An antibody approaching this site has to cover greasy side chains while also satisfying the amides, carboxylates and exposed backbone scattered among them. The target is a bacterial molybdenum cofactor biosynthesis protein, or possibly one domain of it, and the binder is a nanobody. All structures and outcomes here are computed, and none has been measured.

Target sequence: MNTLEIEWRHLEKDGSTCIRCTDTGQALNEVVAKLAEECRPHGWEIKYKETKLTEEDITESNMILFNGVPIESVIPEAKASESHCESCCEITGEPTTSCRTLEIKDQLYEGIPASIVREAICELAQCCK

Starting nanobody: QVQLVESGGGLVQTGDSLRLSCAASGRTFSIYSMGWFRQAPGKERELVAAINLDGSTTYYADFAKGRFTISRDNAKNMLYLRMSSLKPEDTAVYYCAAAVGLTIPEDPSRYHYWGQGTQVTVSS

Backbone model:
């Protein structure tokens, strides 16, 4: 049985997280649930965990790792970037907080969409049609 | 996903050197830890050498230390094994293997993708 462990690292304070993390979390929940069922007959187990970060680790917020490898390393022409995050400022109490984005071919994603997460899993695991 | 093809095997004499190559095809070679394994007739497949994603960390089985060198070229999607001071005991099919992730596995069952192998025969 091959294992793909997906880790989502995200800022959380007092039960709240930023908008981009909320969007990414929803995409992950949708894709992981579906692919875990689809992949098991092909000998792939999808494991998923969340790692809640404090503001000390904000530069790692909204990071998705596949067996420790970040999503921007899996998706062609992808790279990590940053943008101003108003909802992160509200959580940290700091007016100039920037958080991670994913940039692909000059398109910027603050919340990582389900389609990109699916593409990454399908590149790494032999369980997509 | 990655497809692996080994080359460079053959028949050599004791004391010779040989360089194996493994060509990777697919979208992203640089996200795989890579290993060379070998299997002699009637024996289990065993790790020879392994290398992490960027080549900063290598591992060698005891029989390979000082004689074999693993390397990778991520720009060319190539993995290499330079073998020197070859002995008849090195006769085996050599396999290239890839594992998703940062940690170099020693156990063959933790490698996700495999080549078909290249035969190395060392005569006395």
């Amino acid at each position: 049985m091959n294992t793909l462990e997906i880790e989502w690292r995200h800022l959380e304070k007092d039960g709240s997280t930023c908008i981009r993390c909320t969007d990414t979390g929803q995409a992950l929940n949708e894709v992981v649930a579906k692919l875990a069922e689809e992949c098991r007959p092909h000998g792939w187990e999808i494991k998923y965990k969340e790692t809640k970060l404090t503001e000390e680790d904000i530069t790692e917020s909204n990071m998705i790792l596949f067996n420790g490898v970040p999503i921007e390393s899996v998706i062609p022409e992808a790279k990590a970037s940053e943008s101003h995050c108003e909802s992160c400022c509200e959580i940290t109490g700091e007016p100039t907080t920037s958080c991670r984005t994913l940039e692909i071919k000059d398109q910027l994603y603050e919340g990582i969409p389900a389609s990109i997460v699916r593409e990454a899993i399908c590149e790494l695991a032999q369980c997509c049609k | 996903q990655v497809q692996l093809v080994e080359s460079g095997g053959g028949l050599v004499q004791t004391g010779d050197s040989l360089r194996l190559s493994c060509a990777a095809s697919g979208r992203t070679f640089s996200i795989y830890s890579m290993g060379w394994f070998r299997q002699a007739p009637g024996k289990e497949r065993e790790l020879v050498a392994a290398i992490n994603l960027d080549g900063s960390t290598t591992y060698y089985a005891d029989f390979a230390k000082g004689r074999f060198t693993i390397s990778r070229d991520n720009a060319k999607n190539m993995l290499y094994l330079r073998m020197s001071s070859l002995k008849p005991e090195d006769t085996a099919v050599y396999y290239c293997a890839a594992a998703v992730g940062l940690t170099i596995p020693e156990d063959p069952s933790r490698y996700h993708y495999w080549g078909q192998g290249t035969q190395v025969t060392v005569s006395s």

Numbering runs sequentially along each chain, without an antibody scheme. At the start, the binder's Q1 hydrogen bonds to the target backbone at C122, E123 and A125. In CDR1, R27 forms salt bridges with target E119 and E123, while CDR3 reaches target N2, W44, N67 and L124. Each step edits the reference, meaning the best design so far, and is compared with it.

## Step 1: CDR1 position 31

I31->V is predicted to stabilize the complex by a wide margin. The binder's isoleucine lies against target V69, S73 and L124, and valine, one carbon smaller, keeps only the first two. Elsewhere, binder Q1 gains contact with target A125, and binder T28 with target V74. The shorter side chain may let the nanobody settle more closely. V31 joins the reference.

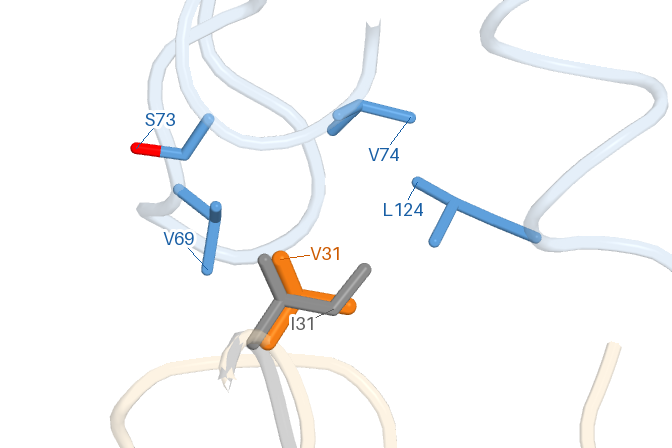
Binder edit I31->V beside target V69, S73, V74 and L124, with the old side chain gray, the new one orange and target residues blue. In every panel, a dashed line is a polar contact in that particular model; a bond that most other predictions lack is treated as absent in the text.

## Step 2: CDR1 and CDR3 together

R27->S/L102->P/Y113->R scores far below the reference, and the model cannot place this variant reliably. Serine cannot replace R27's salt bridges. Proline constrains a stretch of binder backbone that pairs with target N67, and arginine puts a charge where Y113's ring rests on target W44 and Q126. Any of these could be responsible.

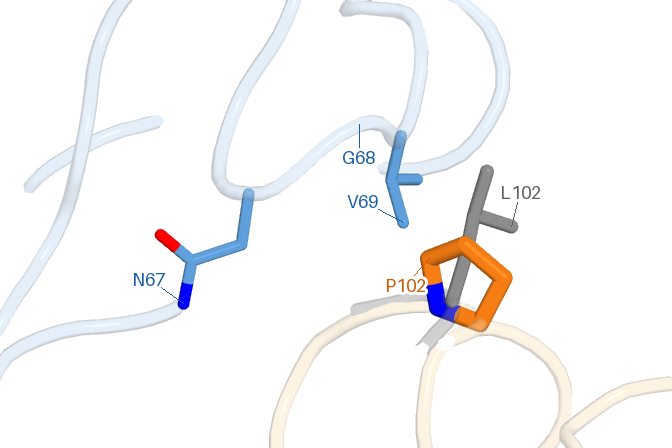
Binder edit L102->P with target N67, G68 and V69.

## Step 3: An aromatic at 31

V31->F makes a much poorer predicted binder, with no trustworthy pose. Valine fits against target V69 and S73, and a rigid phenyl ring probably needs more room than this spot offers. That agrees with valine outscoring isoleucine.

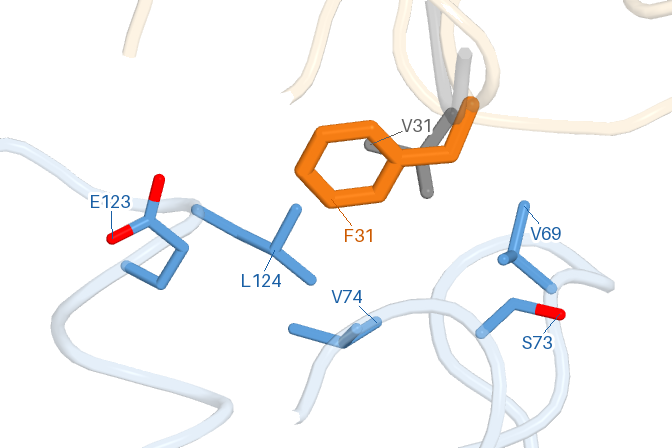
Binder edit V31->F among target V69, S73, V74, E123 and L124.

## Step 4: Positions 28 and 53

T28->K/L53->M is expected to reduce affinity sharply. In CDR1, threonine touches target V74 and hydrogen bonds to E123. Lysine keeps V74 but leaves E123, despite their opposite charges, and bonds to the backbone of target S73. In CDR2, methionine rests on target V69, which leucine only grazes. These contacts do not explain so large a drop.

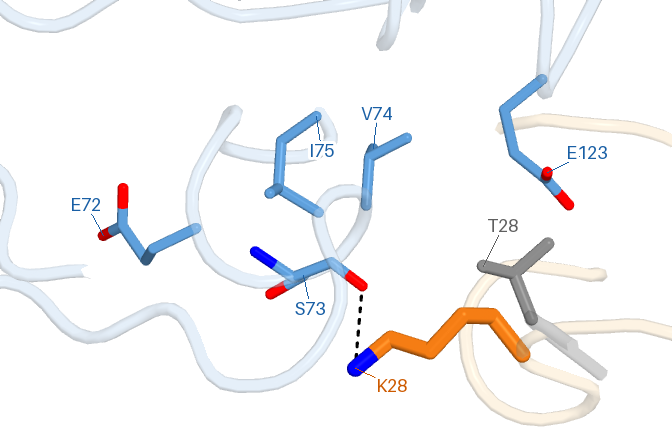
Binder edit T28->K near target E72, S73, V74, I75 and E123.

## Step 5: CDR1 position 32

Y32->R is predicted to destabilize the complex severely. The tyrosine only brushes target E123 and L124, and although arginine could in principle pair with the glutamate, no dependable pose emerges. Perhaps the ring supports the binder's own loops, or a charge is unwelcome beside target L124.

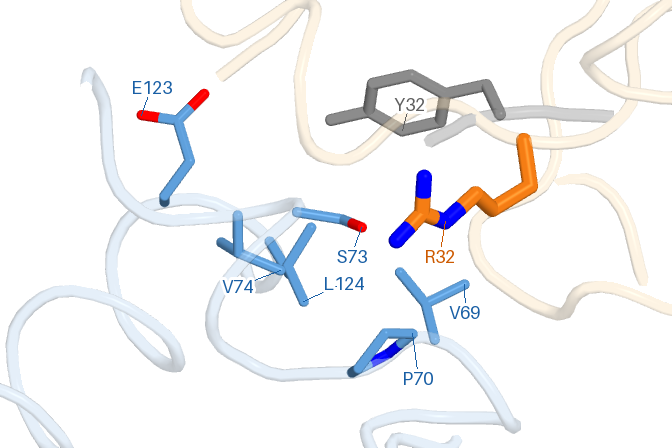
Binder edit Y32->R, laid onto the earlier design's pose, with target V69, P70, S73, V74, E123 and L124.

## Step 6: Positions 28, 100 and 111

With T28->D/V100->Y/Y111->P, the design scores far below the reference, and its placement is uncertain. Aspartate brings a negative charge next to target E123. Tyrosine adds considerable bulk where CDR3's V100 meets target N67 and L124. Proline replaces a residue that hardly reaches target N2, but it could reshape the loop. Repulsion, crowding and distortion are all plausible.

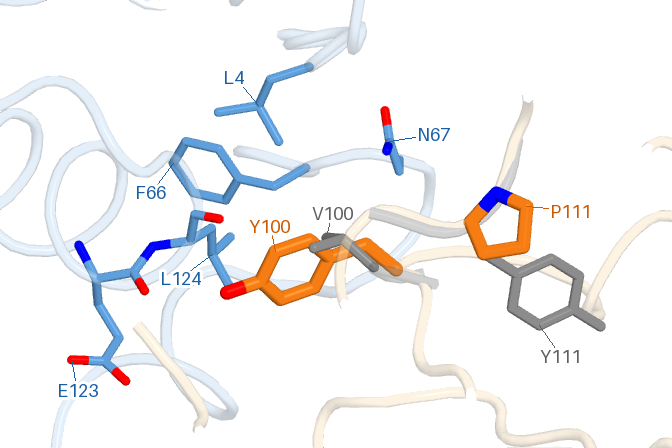
Binder edits V100->Y/Y111->P, laid onto the earlier design's pose, with target L4, F66, N67, E123 and L124.

## Step 7: Positions 57 and 100

T57->E/V100->I gives a better predicted binder. Isoleucine keeps valine's contacts with target N67 and L124, including the hydrogen bond from its own backbone to N67, and also reaches target L4 and W44. Binder Q1 loses its bond to target A125. Position 57 in CDR2 has no lasting target contact before or after, so fuller hydrophobic packing at 100 is the likelier cause, though the edits are not separated. Both carry forward.

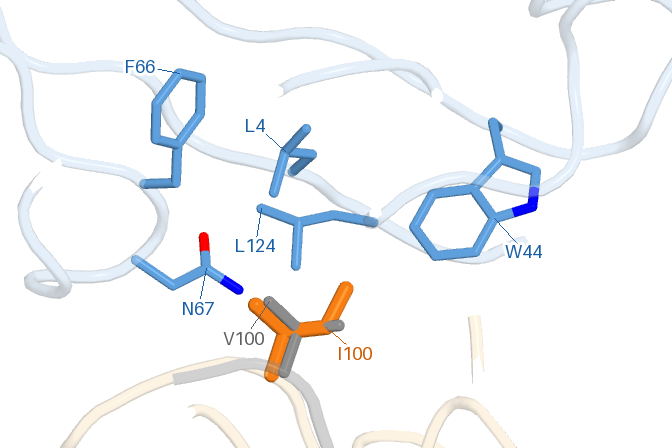
Binder edit V100->I with target L4, W44, F66, N67 and L124.

## Step 8: Three CDR3 positions

A steep loss of affinity is expected for I100->Q/G101->Y/Y111->Q, which the model cannot dock with confidence. Glutamine puts a polar amide where I100 meets target L4, W44 and L124. Tyrosine replaces a tiny, flexible glycine that skims target N67 and V69, while position 111 has only a faint contact with target N2 to lose. The first two look the most disruptive, but neither is tested alone.

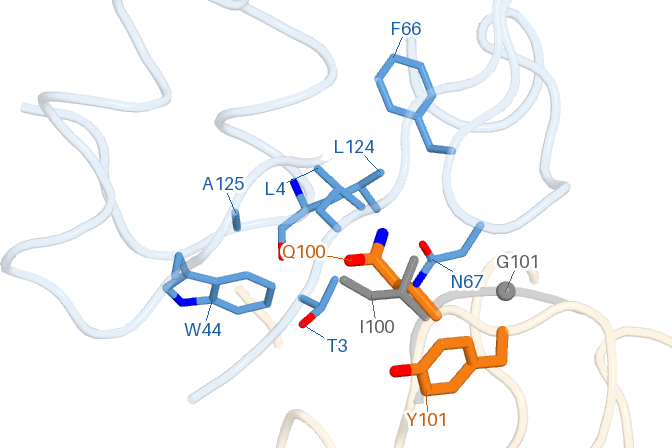
Binder edits I100->Q/G101->Y, laid onto the earlier design's pose, with target T3, L4, W44, F66, N67, L124 and A125.

## Step 9: Two leucines

T28->L/E106->L scores about level with the reference. Leucine at 28 still lies against target V74 and E123 but cannot keep threonine's hydrogen bond. Position 106 in CDR3 makes no consistent target contact either way. Binder Q1 and R27 gain bonds to the target backbone at A125 and V74, respectively, while binder L102 leaves target V69. The gains and losses may simply cancel, and neither edit is kept.

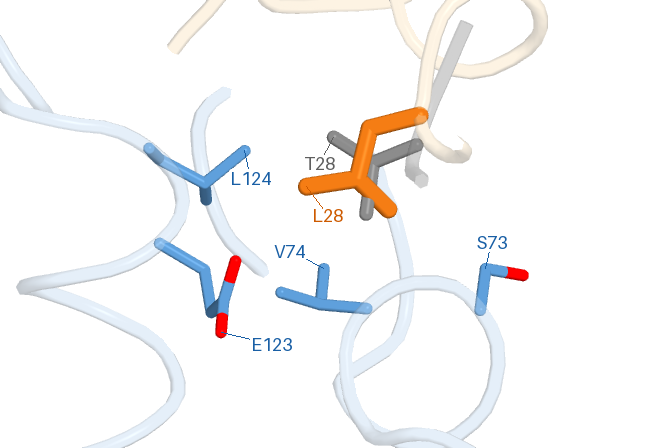
Binder edit T28->L beside target S73, V74, E123 and L124.

## Step 10: A hydroxyl at 100

I100->T is predicted to destabilize the complex greatly, and no convincing pose remains. Threonine is branched like isoleucine, but shorter and polar. Valine, of similar size, does hold a pose here, which suggests that a hydroxyl is poorly suited to the greasy patch of target L4, W44 and L124.

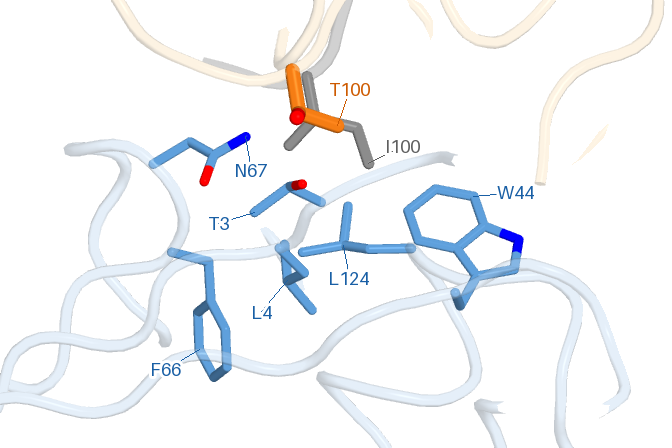
Binder edit I100->T, laid onto the earlier design's pose, with target T3, L4, W44, F66, N67 and L124.

## Step 11: Positions 28, 102 and 112

T28->L/L102->A/H112->S is expected to enhance affinity. L28 repeats its contacts from step 9, and the same two bonds from binder Q1 and R27 appear. Alanine at 102 gives up the backbone pairing with target N67 and the packing against G68 and V69. Serine at 112 stays against target W44 and swaps histidine's bond to the target T3 backbone for one to N2.

Since step 9 includes L28 with no net gain, the smaller CDR3 side chains may be helping, though no edit can be credited alone. All three enter the reference.

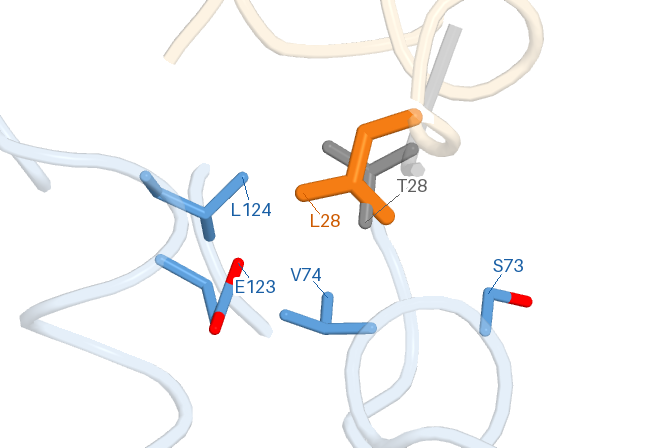
Binder edit T28->L with target S73, V74, E123 and L124.

## Step 12: The same three positions

The variant L28->P/A102->Y/S112->L is a far poorer predicted binder and has no reliable pose. Proline restricts CDR1 where leucine covers target V74 and E123, tyrosine adds bulk near target N67, and leucine cannot make serine's bond to target N2. The blame cannot be divided among them.

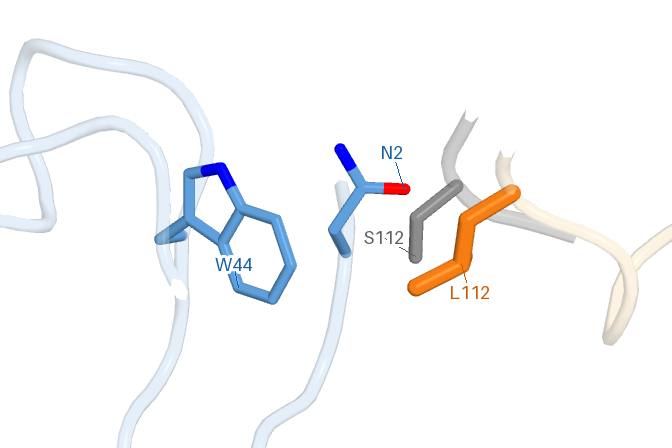
Binder edit S112->L beside target N2 and W44.

## Step 13: Positions 53 and 112

L53->I/S112->L scores far below the reference. Position 53 still only grazes target V69. Leucine at 112 touches target N2 and W44 but lacks serine's hydrogen bond. Binder A102 recovers the backbone pairing with target N67 and contact with G68, yet binder Q1 loses its bonds to target E123 and A125. The nanobody may be shifting at the expense of its N-terminal grip.

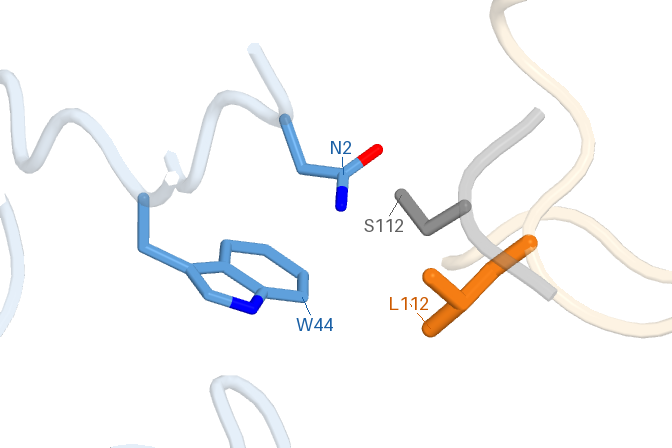
Binder edit S112->L with target N2 and W44.

## Step 14: Positions 31 and 53

For V31->M/L53->I, the model predicts strong destabilization of the complex. Methionine touches target V69 and S73 just as valine does, while isoleucine at 53 loses a faint contact with V69. Crowding at 31 would fit the isoleucine and phenylalanine results. However, L53->I also appears in step 13 and could contribute to both losses.

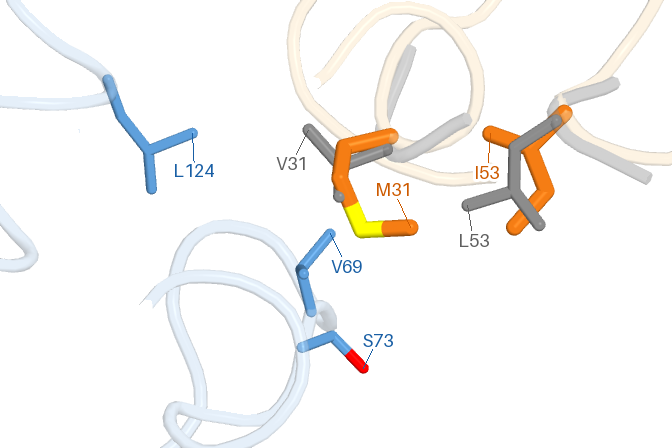
Binder edits V31->M/L53->I with target V69, S73 and L124.

## Step 15: Positions 28 and 100

L28->T/I100->V, which restores two starting residues, is expected to reduce affinity substantially. Threonine regains its bond to target E123 but loses V74. Valine keeps target N67 and L124 but falls short of L4 and W44, and binder Q1 no longer rests on target A125. Lost hydrophobic contact probably outweighs the recovered bond.

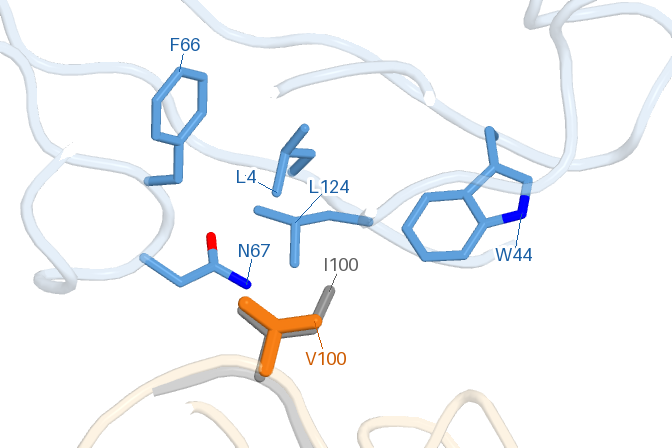
Binder edit I100->V with target L4, W44, F66, N67 and L124.

## What the predictions favor

The best design overall comes from step 11 and carries T28->L/I31->V/T57->E/V100->I/L102->A/H112->S. It is a far better predicted binder than the starting nanobody, with a confidently modelled interface.

Final nanobody: QVQLVESGGGLVQTGDSLRLSCAASGRLFSVYSMGWFRQAPGKERELVAAINLDGSETYYADFAKGRFTISRDNAKNMLYLRMSSLKPEDTAVYYCAAAIGATIPEDPSRYSYWGQGTQVTVSS

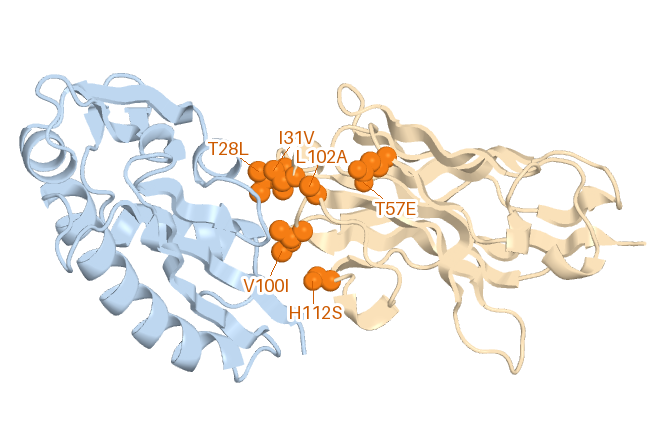
The whole final complex, with the target pale blue, the binder pale orange and side chains that differ from the start as orange spheres.

The predictions favor closely fitted aliphatic side chains at two binder positions: a small valine at 31 against target V69 and S73, and isoleucine at 100 spanning target L4, W44 and L124. With less direct evidence, they favor leucine at 28 over target V74 and a small hydrogen-bonding serine at 112 beside target N2. Alanine is enough at 102.

Around these, the best model keeps binder Q1 bonded to the target backbone at C122, E123 and A125, and a positive R27 paired with target E123. The binder's aromatic Y113 lies on target W44 and bonds to the backbone of L124.

The clearest things to avoid in the binder are extra bulk at 31, a polar side chain at 100 and arginine in place of Y32. Loop prolines, charges at 28 and replacements for L53 also accompany large predicted losses, though only ever in combination with other edits.